# Side-chain substitutions in a nanobody against acyl-CoA thioesterase

The target is an acyl-CoA thioesterase from *Francisella*.

Target sequence: MYSKKVNIDPKHIDCQNILDNIHYPYYYELVRHEHFAGFGKTVEELTEQGINAVLLDEHIKFKKPITAGEVEITNKFTRLSKVKFVADQEIKVDGKVVSTNRCEITCIPAQGGRPFFPEYLESFIEY

Starting nanobody, numbered sequentially along the chain: QVQLVESGGGLVQSGDSLRLSCTASGRTLRPFGMGWYRQAPGKRRELVADILILGTERYADSVKGRFTISRDNTKDTVYLQMNSLKPEDTAVYYCNAFYLSRWQSYWGKGTQVTVSS

This is the structural model for those sequences.
């Protein structure tokens, strides 16, 4: 299970002293993109090569509030179909899950065309 | 706009070490990734190493075990420690910084590293 420790930026904490819901996608994205980059190419490098990684949907659940401090964010990629994969993510505080996220993702040629799954990802993102 | 200020290049002998540094300034958002590319005469610019905001490091195969990248997020500064330099490492080294929210990358002016035998 891929996992990173992340410090919550105090500017993202609201007047109720908790992480504002609008910033959860940012923290999930940091960890998801960092995990993905470890497969050899960043999302930016794929775009330069004419391949757009496209987020099709994202479903965040807010289970417990997050105060300032350090959290743990996990990410697991799983291949869903010939053309789609998913990211399942959790935010943990003191080992307890306080939020979850599920994203569906595909790749599309930048000049247009059908969704596809890049071959180099087959050894990293499995069914 | 983002400015990248590089330092640490020079002329060294085979087997020597150099340390490059690069500082990004001009934006309040921290770069998602910072690193180094190099270009030798007649060759394409290639990734040498980069480091992401959460600490994931990437290295070109040709430098693994010899070069070490690190980052000081409080100063938006990236360092490349280059050990056991070879004549094949001779190139102009360009600092690169990129951001998630705009998918923009920025480049330094480059610093020459020359390794003689």
């Amino acid at each position: 299970m891929y996992s990173k420790k992340v410090n919550i930026d105090p500017k993202h904490i609201d007047c109720q002293n908790i992480l504002d819901n609008i910033h959860y996608p940012y923290y999930y994205e940091l960890v998801r993109h960092e995990h993905f980059a470890g497969f050899g190419k960043t999302v930016e490098e794929l775009t330069e090569q004419g391949i757009n990684a496209v987020l099709l949907d994202e479903h965040i659940k807010f289970k417990k509030p997050i105060t300032a401090g350090e959290v743990e964010i996990t990410n697991k990629f799983t291949r869903l179909s010939k053309v789609k994969f998913v990211a399942d993510q959790e935010i943990k505080v003191d080992g307890k899950v306080v939020s979850t996220n599920r994203c569906e993702i595909t790749c599309i040629p930048a000049q247009g065309g059908r969704p596809f799954f890049p071959e180099y990802l087959e050894s990293f993102i499995e069914y | 706009q983002v400015q990248l200020v590089e330092s640490g290049g020079g002329l060294v002998q085979s087997g020597d070490s150099l340390r490059l540094s690069c500082t990004a300034s001009g934006r309040t958002l921290r770069p998602f990734g910072m690193g180094w590319y190099r270009q030798a005469p007649g060759k394409r610019r290639e990734l040498v190493a980069d480091i992401l905001i959460l600490g994931t490091e990437r290295y070109a195969d040709s430098v693994k075990g010899r070069f070490t990248i690190s980052r000081d997020n409080t100063k938006d500064t990236v360092y490349l420690q280059m050990n056991s330099l070879k004549p094949e490492d001779t190139a102009v080294y360009y600092c690169n910084a990129f951001y998630l929210s705009r998918w923009q990358s920025y480049w330094g002016k480059g610093t020459q590293v020359t390794v003689s035998s």

All structures and binding effects described here are computational predictions rather than experimental measurements.

## 1. Candidate L52F

Carrying L52F in the binder's CDR2 loop, the modeled complex appears more stable than with the starting sequence. Binder Leu52 rests against target Glu34, whereas Phe52 also reaches target Ala37 and Thr42. The larger ring probably covers nonpolar surface that leucine leaves exposed. This candidate becomes the parent sequence, the basis for further substitutions.

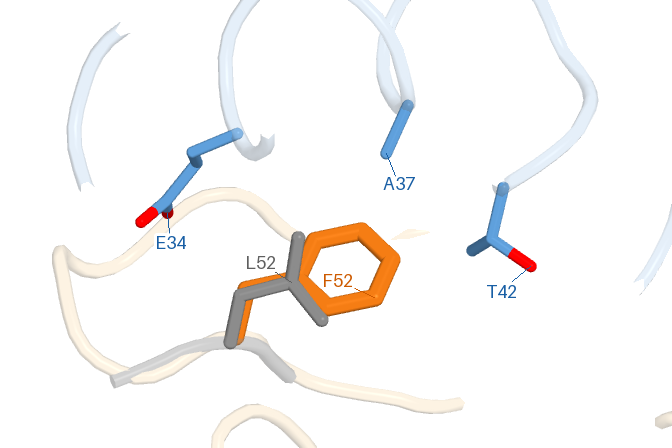
L52F beside target Glu34, Ala37 and Thr42, with the old side chain gray, the new one orange and target residues blue. In every panel, a dashed line is a polar contact in that particular model; the text counts only contacts that most of the models share.

## 2. Candidate F52L, W103I

F52L with W103I reduces predicted target engagement relative to the parent sequence. Binder position 52 gives up target Ala37 and Thr42. In CDR3, Trp103 lies against target His33, Val43 and Glu44, but Ile103 finds no lasting partner. Binder Arg58 also loses its hydrogen bond to the backbone of target Gly40. Either smaller side chain could contribute, and neither is kept.

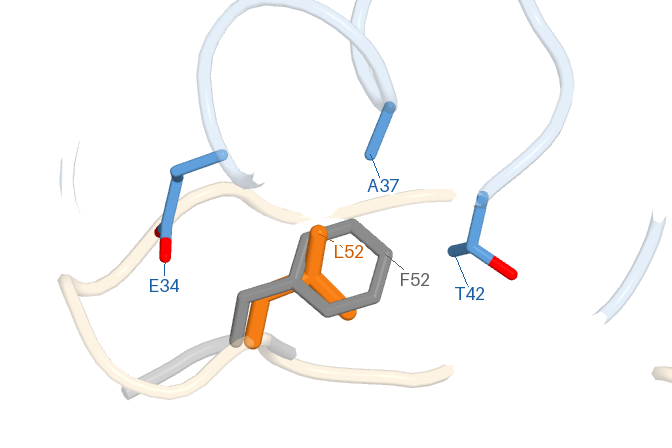
F52L beside target Glu34, Ala37 and Thr42.

## 3. Candidate F52Q

Modeling suggests that, upon F52Q, the binder loses much of its affinity. No reliable binding arrangement emerges, so the new contacts are unknown. A flexible, polar amide is presumably a poor replacement for the ring against target Ala37 and Thr42. The binder keeps Phe52.

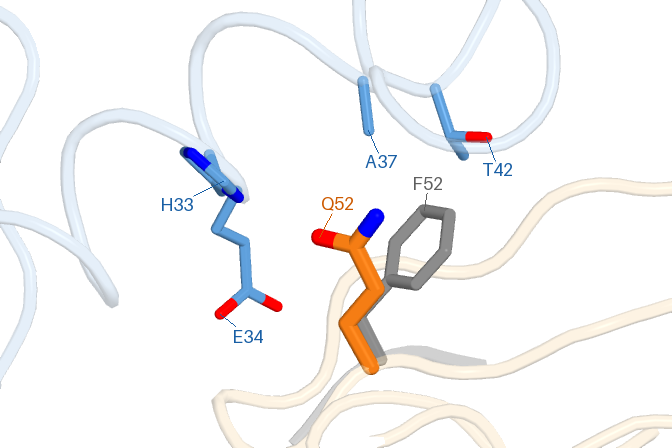
F52Q beside target His33, Glu34, Ala37 and Thr42.

## 4. Candidate T56I

With T56I, the predicted complex appears far less stable, and its geometry is uncertain. In the parent sequence, Thr56 touches target Glu34 and hydrogen-bonds to it through both backbone and side chain. Isoleucine is similarly branched but has no hydroxyl, which likely deprives the carboxylate of a partner. The substitution is discarded.

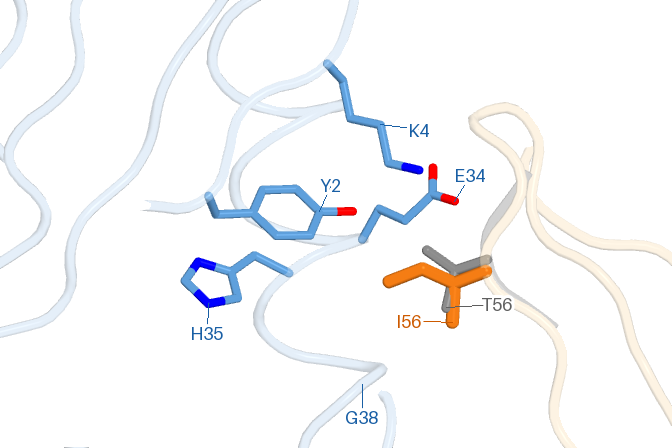
T56I beside target Tyr2, Lys4, Glu34, His35 and Gly38.

## 5. Candidate T56R, S105D

The computed effect of T56R with S105D is a large reduction in engagement, with no dependable placement of the binder. Arginine could attract target Glu34 but may be too long to reproduce threonine's close hydrogen bonding. Binder Ser105 only grazes target Glu44, which an aspartate might repel. These effects cannot be separated, and the parent sequence stands.

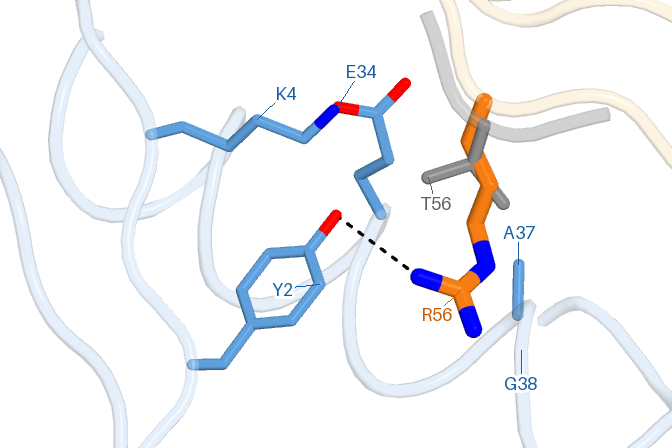
T56R beside target Tyr2, Lys4, Glu34, Ala37 and Gly38.

## 6. Candidate I53L, L54F

Upon I53L and L54F, the binder is predicted to gain affinity. Binder Ile53 only brushes target Leu30 and Glu34, while Leu53 settles against the former and makes a backbone hydrogen bond to the latter. Binder Phe54 preserves leucine's contacts with target Lys4, Val6, Leu30, Val31 and Glu34, including backbone hydrogen bonds to Lys4 and Glu34. Binder Leu100 also gains contact with target Leu30.

A closer fit on this largely hydrophobic patch may explain the gain, although neither substitution can be credited alone. Both enter the parent sequence.

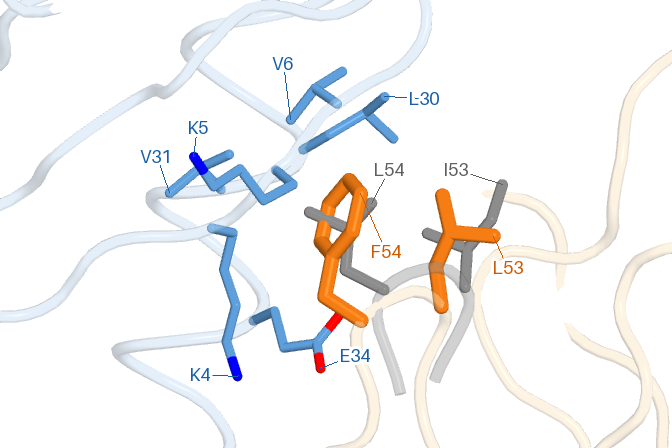
I53L and L54F beside target Lys4, Val6, Leu30, Val31 and Glu34.

## 7. Candidate T28N

Carrying T28N, the modeled complex appears about as stable as before. Binder Thr28, in CDR1, skims target Lys11, and Asn28 makes no persistent contact. So marginal an interaction seems to contribute little. The parent sequence is unchanged.

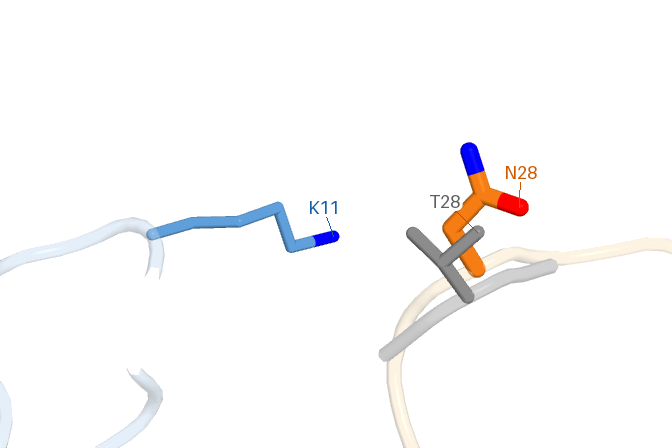
T28N near target Lys11.

## 8. Candidate F52R

F52R sharply reduces predicted engagement and leaves the binding geometry unresolved. Although target Glu34 offers an opposite charge, the ring being replaced also covers target Ala37 and Thr42. As with glutamine, a polar group appears ill suited to that surface, and Phe52 stays in the binder.

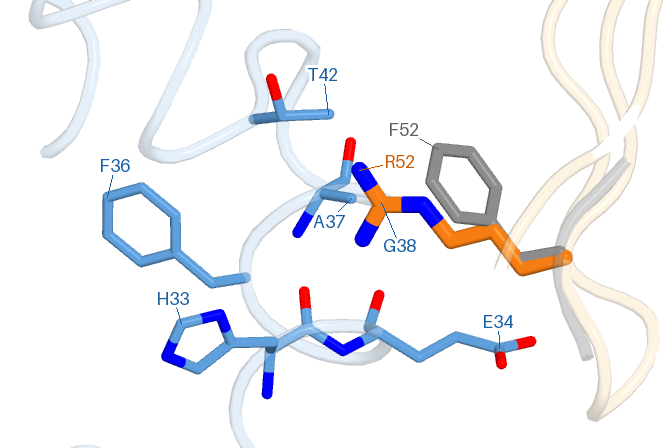
F52R, overlaid on the parent's pose, beside target His33, Glu34, Ala37 and Thr42.

## 9. Candidate R30S

Modeling suggests that, upon R30S, the binder roughly retains its affinity. Neither arginine nor serine at this CDR1 position touches the target consistently, which probably explains why removing the charge matters so little. The substitution is not carried forward.

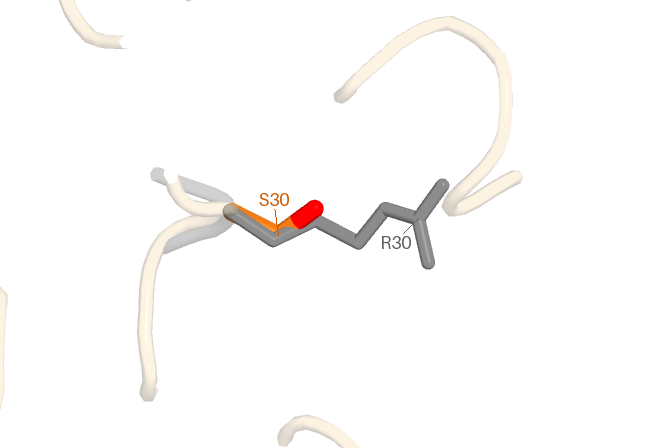
R30S, with no target residue close enough to be drawn.

## 10. Candidate F52H, F54M

With F52H and F54M, the computed complex appears far less stable and has no trustworthy arrangement. Histidine offers target Ala37 and Thr42 a smaller, more polar ring, while methionine offers target Val6, Leu30 and Val31 a flexible chain in place of a rigid face. Either could weaken packing, and both phenylalanines are retained.

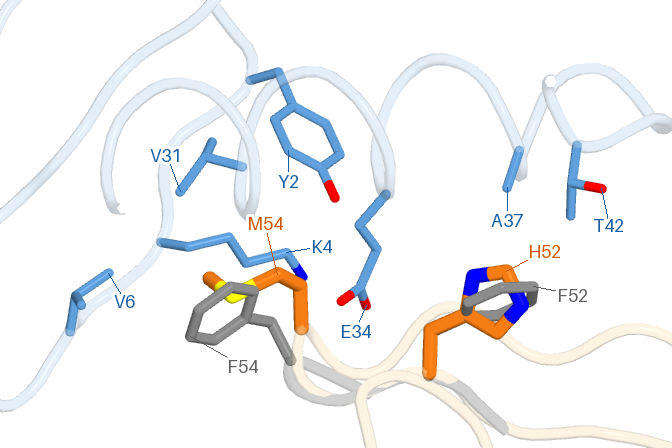
F52H and F54M, overlaid on the parent's pose, beside target Lys4, Val6, Val31, Glu34, Ala37 and Thr42.

## 11. Candidate L100I, W103R

Together, L100I and W103R improve predicted engagement. Binder Ile100 keeps leucine's contacts with target Glu29 and His33 but releases target Leu30. At binder position 103, tryptophan's packing against target His33, Val43 and Glu44 gives way to salt bridges from arginine to target Glu29 and Glu44.

Charge complementarity is a plausible source of the gain, though the arginine is not tested alone. The pair joins the parent sequence.

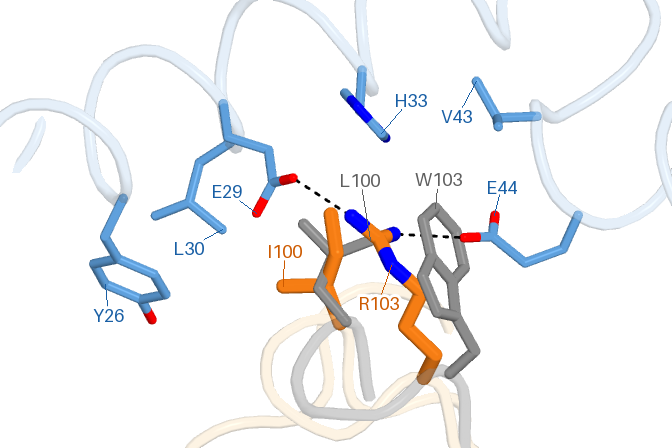
L100I and W103R beside target Glu29, Leu30, His33, Val43 and Glu44.

## 12. Candidate F54D

Upon F54D, the binder is predicted to lose much of its affinity and cannot be positioned reliably. Binder Phe54 sits against target Val6, Leu30 and Val31, where burying a short, charged side chain would likely be costly. Target Glu34 may add repulsion. The substitution is rejected.

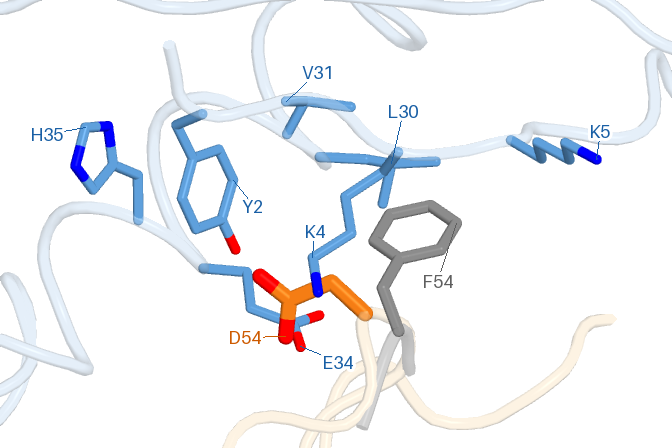
F54D, overlaid on the parent's pose, beside target Lys4, Leu30, Val31 and Glu34.

## 13. Candidate I100S, R103T

Carrying I100S and R103T, the modeled complex appears far less stable. Binder position 100 no longer lies against target Glu29 and His33, and the salt bridges from position 103 disappear. Both new residues merely brush target Glu44, apparently too short to replace those interactions. A hydrogen bond gained between binder Thr56 and target Tyr2 does not compensate, and the parent sequence stands.

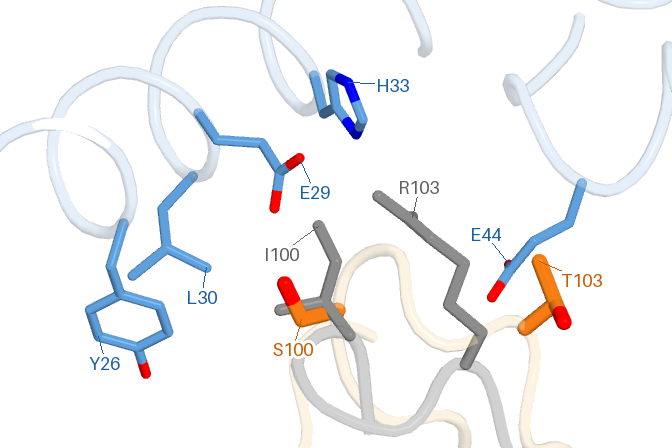
I100S and R103T beside target Tyr26, Glu29, Leu30, His33 and Glu44.

## 14. Candidate F54I

The computed effect of F54I is a steep fall in engagement, with no well-defined binding mode. Hydrophobicity alone therefore seems insufficient against target Val6, Leu30 and Val31. Leucine and phenylalanine are both accommodated, but isoleucine branches nearer the backbone and might disturb the hydrogen bonds to target Lys4 and Glu34. No contacts are available to confirm this. The binder keeps Phe54.

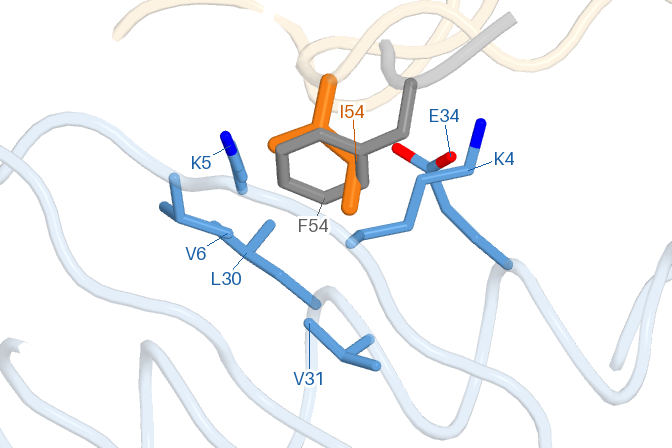
F54I beside target Lys4, Val6, Leu30, Val31 and Glu34.

## 15. Candidate L53R, R103W

Modeling suggests that, upon L53R and R103W, the binder suffers a large loss of affinity, and its placement becomes uncertain. Tryptophan cannot form the salt bridges to target Glu29 and Glu44, yet earlier parents accommodate it. This casts suspicion on binder Arg53, which puts a charge where leucine meets target Leu30, but its effect is not isolated. Neither substitution is kept.

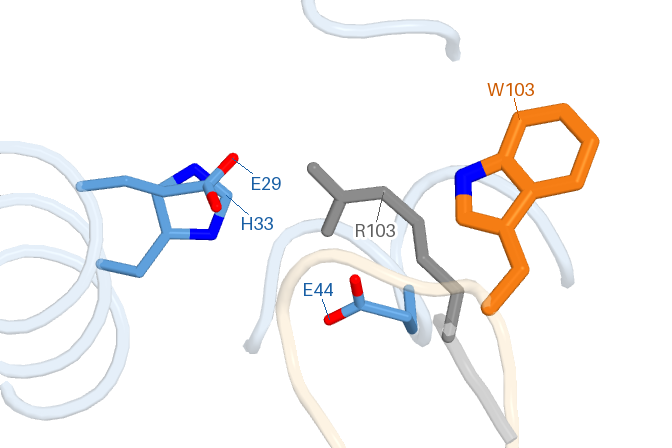
R103W, overlaid on the parent's pose, beside target Glu29, His33 and Glu44.

## 16. Candidate F52R, R58F

With F52R and R58F, the predicted complex appears far less stable and lacks a reliable geometry. Binder Arg58 forms a salt bridge with target Glu45 and a hydrogen bond to the backbone of target Gly40, neither of which a phenyl ring can supply. Because F52R alone causes a large loss, the cost of R58F remains unknown. Both are discarded.

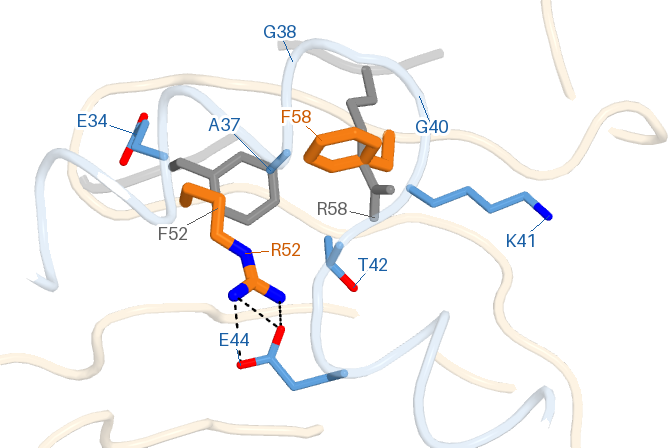
F52R and R58F beside target Glu34, Ala37, Gly40, Lys41 and Thr42.

## The resulting design and the target's preferences

The best design is candidate 11, which carries L52F, I53L, L54F, L100I and W103R. It is predicted to bind far better than the starting nanobody, through a confidently modeled interface.

Final sequence: QVQLVESGGGLVQSGDSLRLSCTASGRTLRPFGMGWYRQAPGKRRELVADIFLFGTERYADSVKGRFTISRDNTKDTVYLQMNSLKPEDTAVYYCNAFYISRRQSYWGKGTQVTVSS

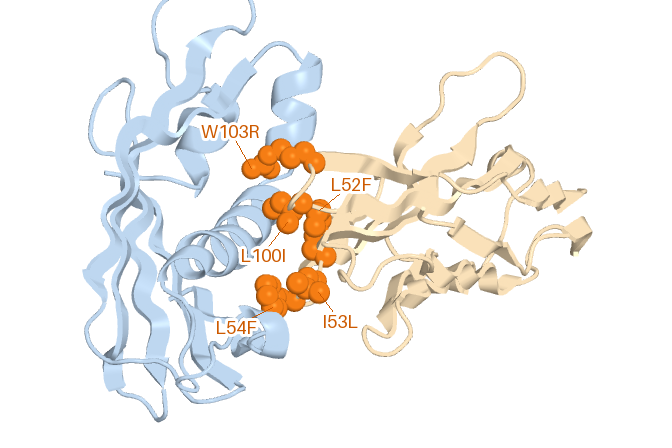
The whole final complex, with the target pale blue, the binder pale orange and side chains that differ from the start as orange spheres.

The predictions favor a CDR2 that combines hydrophobic packing with hydrogen bonding around target Glu34. Binder Phe52 covers target Ala37 and Thr42, binder Leu53 meets target Leu30, and binder Phe54 lies against target Val6, Leu30 and Val31. The binder backbone from positions 53 to 56, together with the Thr56 hydroxyl, holds target Glu34. From CDR1, Phe32 adds contact with target Leu30, His33 and Glu34, although it is never varied.

Around this core, the models favor long, positive side chains facing acidic ones: binder Arg58 pairs with target Glu45, and binder Arg103 with target Glu29 and Glu44. Binder Phe98 and Ile100 supply further nonpolar packing. Binder Asp50 remains close to the like charge of target Glu45, a possible but untested liability.

The substitutions tried at binder positions 28 and 30 make little difference. The predictions disfavor polar or charged residues at 52, aspartate or isoleucine at 54, replacing the threonine at 56, and placing short polar side chains at 100 and 103 together.